# Fitting a helical minibinder to antibiotic biosynthesis monooxygenase

How can a small helical protein cover a patch of oily side chains while also satisfying the charges and backbone groups around it? That is the problem posed by this site on a bacterial antibiotic biosynthesis monooxygenase. All structures and binding changes here are computed, and none has been confirmed by measurement.

Target: MAELSNVAYFTAKPGRSKKLGDELLRLVAPSRKEAGCLRYEIHQSNDVPDVWMVLENWRYASDFKLHMSTDYVRAFMVKVPDLCVEDVEICGYRQRSPQA

Starting binder: MSLAEEIVRRVKEGPLTPEEKKSLKFLYLMLKFFAVQGDPESEELVALLREIIKSGRLTKEQVERIRRIKEEALAQ

Here is the predicted structure of the unmutated complex.
Amino acid sequence: MAELSNVAYFTAKPGRSKKLGDELLRLVAPSRKEAGCLRYEIHQSNDVPDVWMVLENWRYASDFKLHMSTDYVRAFMVKVPDLCVEDVEICGYRQRSPQA
Amino acid sequence: MSLAEEIVRRVKEGPLTPEEKKSLKFLYLMLKFFAVQGDPESEELVALLREIIKSGRLTKEQVERIRRIKEEALAQ
């Protein structure tokens, strides 16, 4: 069971979708190696290809805090204002089903 | 160093430089991830940063609000 779940939507600026996708995908391997990471997935919207979604599950909130403190996450977040339009939409969830 | 402390170190009253605006957008994004989890300091700071980034300037009242939020967080 994940104590912390997030779904985050990143909308690329015109012409930036490929770069945004590349940057998001670079997060997958190192995130999944973190002991507290129970799920880390990147999805691209079929209807609006500039929209990318991150689905993440963390064992404890403290594990998510560690994740957010890593150099690779902070390096990505620094790039977001140049890659994305609008606010990043982030939705927090509480997982109610057993972890697969 | 807390994200509130990072804001205090980086903000100056008046118009934001492009570098300050970019730094605030980074901090705003980081805080949003904690605000959606119910962290009260992050919720208040996110709202305040949204105002500052939208206006492109930091008012005296906003400086005082940041200072008060930091002081309340340290008191806990």

Each variant is made from the template, the best design so far. Mutated residues belong to the binder, and the partners they contact belong to the target. Most of the binder's contacts come from its second helix.

## E6R/F33M

Glu6, in the first helix, forms a salt bridge with Arg74. Phe33, in the second, rests against Ala8, Phe64, Met68, Met77 and Ile90. What is the net effect on binding?

Prediction: A large loss, with no reliable bound structure. Arginine may repel Arg74, and flexible methionine may fill the hydrophobic patch less well than a ring.

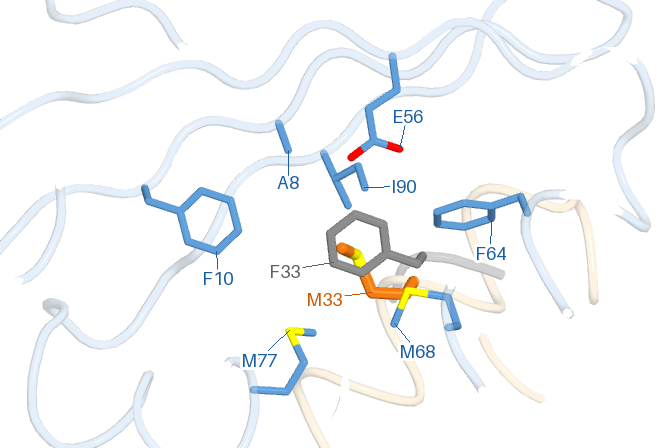
F33M near target Phe64, Met68 and Ile90, with the old side chain gray, the new one orange and target residues blue. Each close-up shows one of several predicted models, with close polar atoms joined by dashes; only those that persist from model to model count as bonds in the text.

## E6G/K22R/L29K/F34Y

Glu6 pairs with Arg74, and Lys22 with Asp82. Leu29 touches Met77, Val80 and Val88, while Phe34 touches Phe64, Lys65 and Met68. Is this variant a gain or a loss, in your view?

Prediction: Seemingly a heavy loss. No convincing complex emerges. Removing a salt bridge and placing lysine among nonpolar groups are both plausible causes.

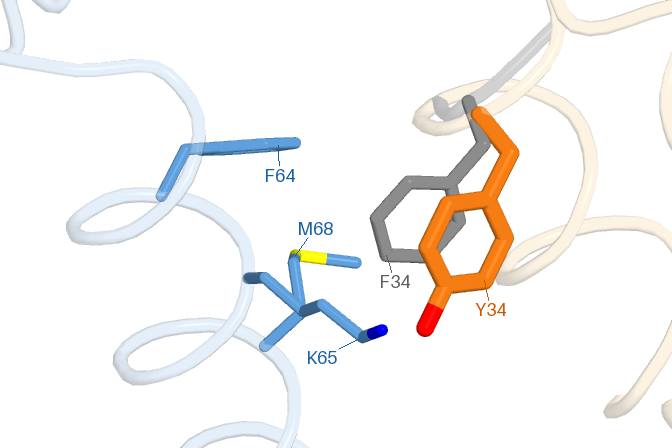
F34Y, overlaid on the earlier design's pose, beside target Phe64, Lys65 and Met68.

## F26V/L29Y/P40E

Phe26 lies against Arg74, Met77 and Val78, and Leu29 against Met77, Val80 and Val88. Pro40, in the third helix, has no lasting partner. Do these mutations hurt binding?

Prediction: No, they help, and this variant becomes the template. Val26 touches Met77, Val78 and Pro81, Tyr29 keeps Val80 and Val88, and Glu40 stays free. Binder Lys22 gains Pro81, Met30 gains Arg74 and Gln37 hydrogen-bonds to the Ser5 backbone, though Phe33 loses Met77. The helix may sit better, but no single mutation can be credited.

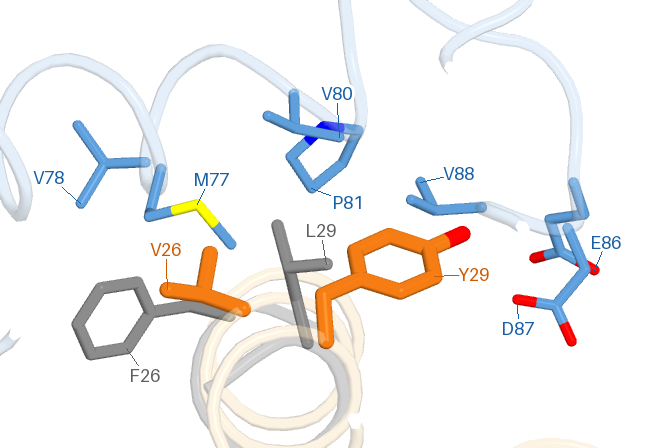
L29Y and F26V with target Met77, Val78, Val80, Pro81 and Val88.

## K22R/K25G

Both lysines touch Pro81, with Lys22 bridging to Asp82 and Lys25 to Glu86. After these mutations, how well does the binder bind?

Prediction: Probably far less well, as its placement becomes uncertain. Arginine preserves the charge, but glycine cannot form a salt bridge and may loosen the helix.

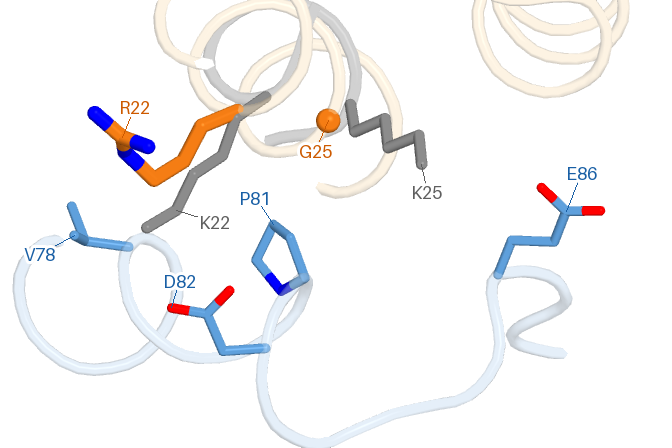
K22R and K25G near target Pro81, Asp82 and Glu86.

## Y29F/F33E/Q37N

Tyr29 touches Val80 and Val88, and Phe33 covers the hydrophobic patch around Phe64. Gln37 touches Leu4 and hydrogen-bonds to Ser5 and Asn6. Is this variant worse at binding than the template?

Prediction: Yes, much worse, without a dependable binding mode. Burying glutamate is likely costly, and the shorter asparagine may not reach its partners.

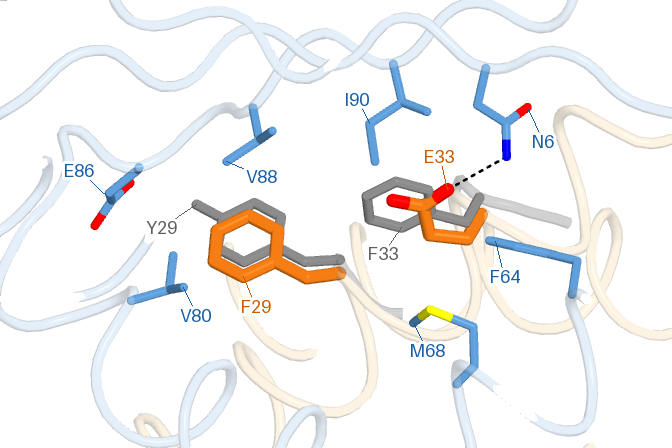
F33E and Y29F with target Phe64, Met68, Val80, Val88 and Ile90.

## V8L/L24I/V63A/K70Q

Val8 lies in the first helix, Leu24 in the second, and Val63 and Lys70 in the fourth. None steadily touches the target. What is the net effect on binding?

Prediction: A net gain, giving a new template. The replacements make no steady target contact either, so the interface does not explain the result.

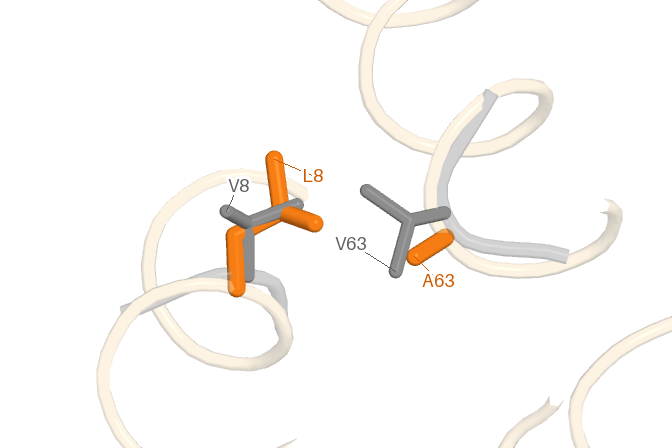
V8L and V63A, with no target residue close enough to draw.

## K32F/V36F/Q37S

Lys32 pairs with Asp87 and hydrogen-bonds to the Val88 backbone. Val36 lies on Ile90, Cys91 and Gly92, and Gln37 bonds to Ser5 and Asn6. Would you call this a gain or a loss?

Prediction: Seemingly a large loss, with no trustworthy pose. Phenylalanine cannot replace lysine's polar bonds and may crowd the strand at Gly92, while serine may be too short.

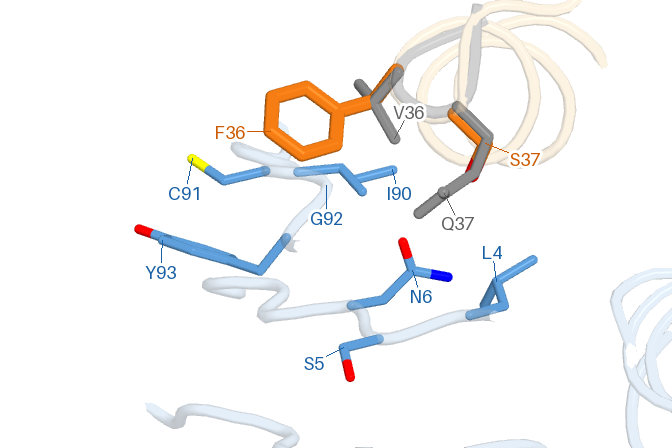
V36F and Q37S, overlaid on the earlier design's pose, near target Ser5, Asn6, Ile90 and Gly92.

## M30V/F33I

Met30 reaches Met68, Arg74 and Met77. Phe33 touches Ala8, Phe64, Met68 and Ile90. Do these mutations hurt binding?

Prediction: Yes, badly, and no clear complex forms. Both replacements are hydrophobic but smaller and beta-branched, so they may leave gaps and suit the helix poorly.

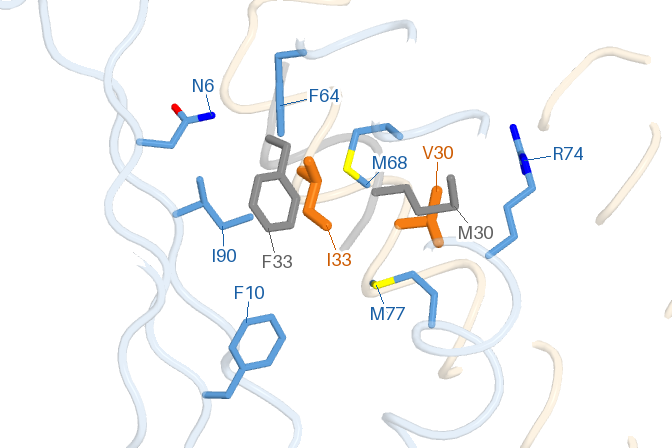
F33I and M30V among target Phe64, Met68, Arg74, Met77 and Ile90.

## E6D/V26Q/Y29R

Glu6 pairs with Arg74. Val26 meets Met77, Val78 and Pro81, and Tyr29 meets Val80 and Val88. How well does the mutated binder bind?

Prediction: Probably far less well, with no settled position on the target. Glutamine and arginine bring strongly polar groups to a nonpolar surface, and aspartate may fall short of Arg74.

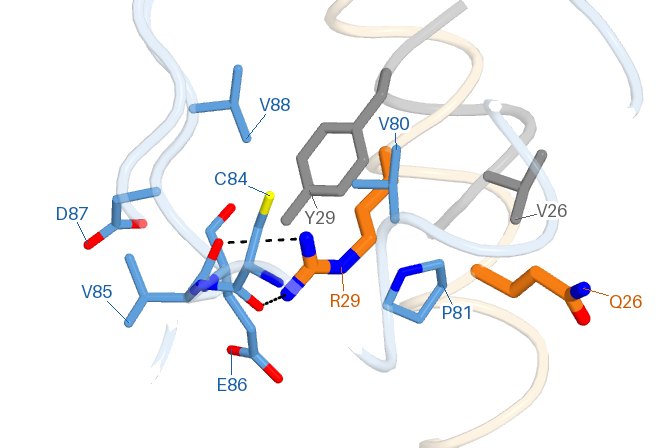
Y29R and V26Q near target Val80, Pro81, Glu86 and Val88.

## L27Y/Y29T

Leu27, in the second helix, has no regular partner, while Tyr29 rests on Val80 and Val88. Is this variant worse at binding than the template?

Prediction: No, it is better, and it becomes the template. Tyr27 makes no steady contact and Thr29 touches only Val88, but binder Lys32 gains Ile90 and Phe33 regains Met77. A smaller residue at 29 may let its neighbors settle closer, although Tyr27 could also contribute.

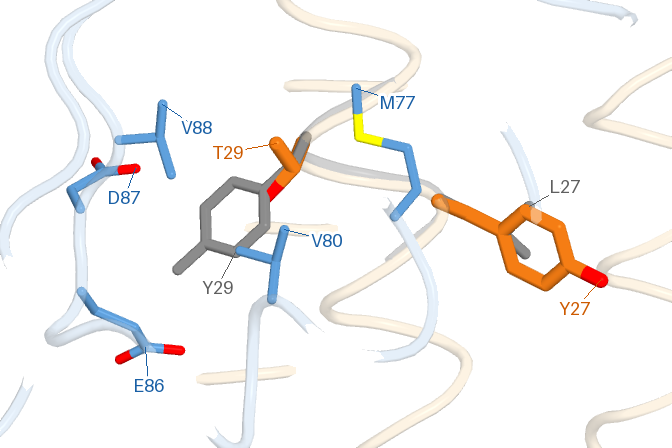
Y29T and L27Y with target Met77, Val80 and Val88.

## E6R/K21L/K25G/V26F

Glu6 pairs with Arg74 and Lys25 with Glu86. Lys21 has no steady partner, and Val26 touches Met77, Val78 and Pro81. What is the net effect on binding?

Prediction: A large loss. Arg6 sits near the like-charged Arg74, Gly25 gives up Glu86, Phe26 misses Pro81 and Leu21 stays free. Binder Met30, Lys32 and Val36 lose Arg74, Ile90 and Cys91 respectively. Repulsion and the missing salt bridges probably contribute.

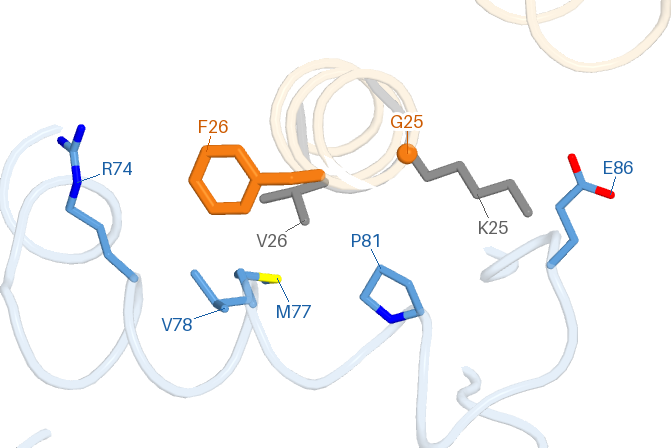
V26F and K25G near target Met77, Val78, Pro81 and Glu86.

## E6R/V26F/K32F

Glu6 bridges to Arg74, Val26 sits by Met77, Val78 and Pro81, and Lys32 engages Asp87, Val88 and Ile90. Is this a gain or a loss, do you think?

Prediction: Seemingly a severe loss, with no credible bound arrangement. Phe26 was accommodated in the starting binder, so removing two salt bridges is the likelier cause.

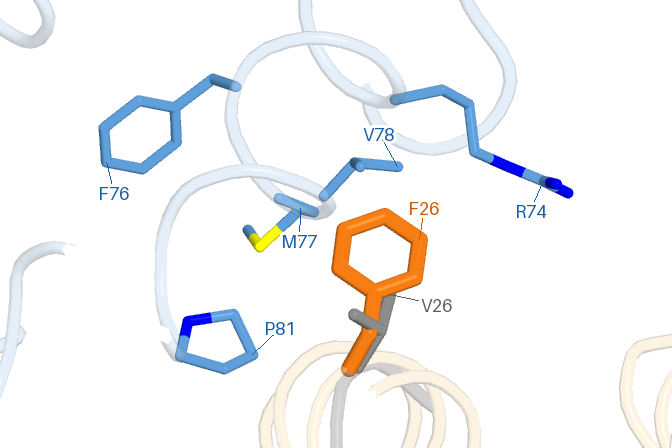
V26F, overlaid on the earlier design's pose, beside target Met77, Val78 and Pro81.

## L3Y/F33M/V36I

Leu3, in the first helix, grazes Arg74. Phe33 spans Ala8, Phe64, Met68, Met77 and Ile90, and Val36 lies along Ile90, Cys91 and Gly92. Do these mutations hurt binding?

Prediction: Yes, greatly. Tyr3 only brushes Met68 and Arg74. Met33 loses Ala8, Ile36 loses Gly92, and binder Gln37 loses its bond to Ser5. Even conservative changes appear to disturb the fit against the target's strands.

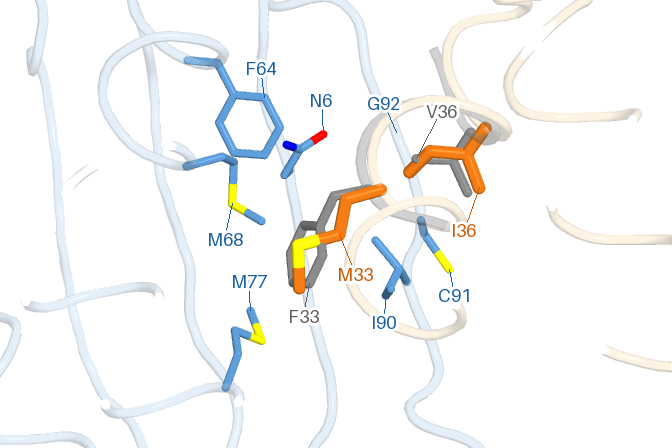
F33M and V36I with target Phe64, Met68, Ile90 and Gly92.

## E6R/V26F/M30A/V36F

Glu6 and Met30 both meet Arg74, and Met30 also reaches Met68 and Met77. Val26 lies by Val78 and Pro81, and Val36 by Gly92. How well does this variant bind?

Prediction: Probably much less well, and its pose is unresolved. Charge reversal, a gap at 30 and crowding at 36 could each be responsible.

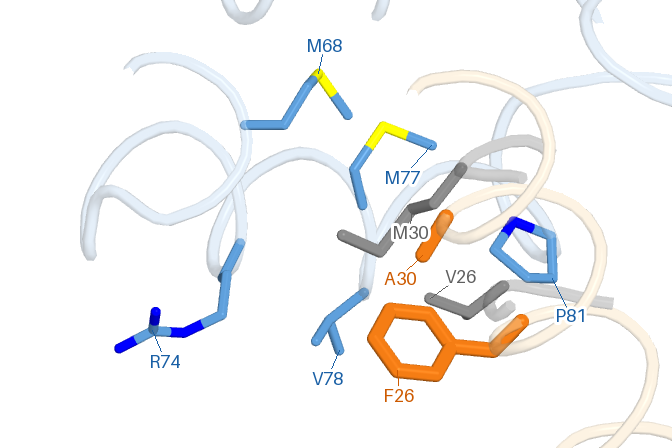
V26F and M30A near target Met68, Arg74, Met77 and Val78.

## K22F/Y28H

Lys22 touches Pro81 and pairs with Asp82. Tyr28 leans on Asp87 and hydrogen-bonds to it. Is this variant worse at binding than the template?

Prediction: Yes, worse. Phe22 touches Val78 and Pro81 but cannot pair with Asp82, His28 has no steady partner, and binder Lys32 loses Ile90. The added nonpolar contact apparently does not repay the lost polar bonds.

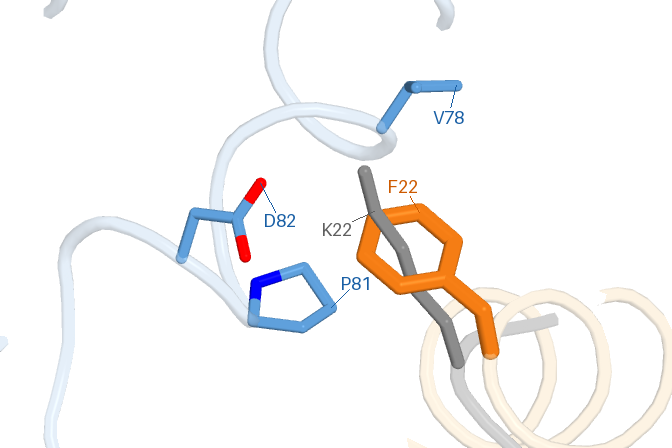
K22F beside target Val78, Pro81 and Asp82.

## L3V/K32E/F33Y

Leu3 skims Arg74, Lys32 engages Asp87, Val88 and Ile90, and Phe33 fills the hydrophobic patch. What is the net effect on binding?

Prediction: A large loss, with the binder in a different pose. Val3 touches Met77, while Glu32 loses steady contact, perhaps repelled by Asp87. Tyr33 leaves Ala8, Met68 and Met77 and hydrogen-bonds to Asn6 and the Gly92 backbone, suggesting that its hydroxyl favors more polar surroundings.

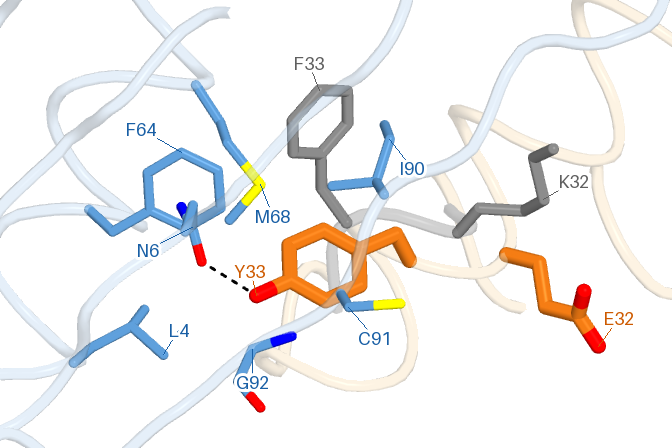
F33Y and K32E near target Asn6, Phe64, Ile90 and Gly92.

## What this target wants

The best design is the L27Y/Y29T variant, which also carries F26V/P40E and V8L/L24I/V63A/K70Q. It is predicted to bind far better than the starting binder, with a confidently modelled interface.

Final binder: MSLAEEILRRVKEGPLTPEEKKSIKVYYTMLKFFAVQGDEESEELVALLREIIKSGRLTKEQAERIRRIQEEALAQ

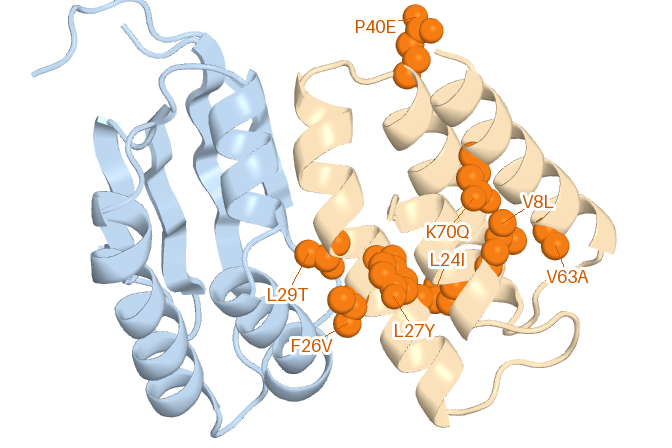
The final complex, with the target pale blue, the binder pale orange and side chains that differ from the start as orange spheres.

The predictions favor a hydrophobic center on the binder's second helix: Phe33 on the patch around target Phe64, flanked by Met30 and Phe34. They favor compact side chains nearby, with Val26 by target Pro81, Thr29 on Val88 and Val36 along Ile90 to Gly92.

Around the rim, they favor complementary charges: binder Glu6 for target Arg74, and Lys22, Lys25 and Lys32 for Asp82, Glu86 and Asp87. Binder Tyr28 adds a hydrogen bond to Asp87, and Gln37 bonds to Ser5 and Asn6.

They disfavor replacing Phe33, shrinking Met30, enlarging Val36, putting a positive charge at 29, and removing or reversing the rim charges. Because every variant combines mutations, these preferences for individual positions remain inferences.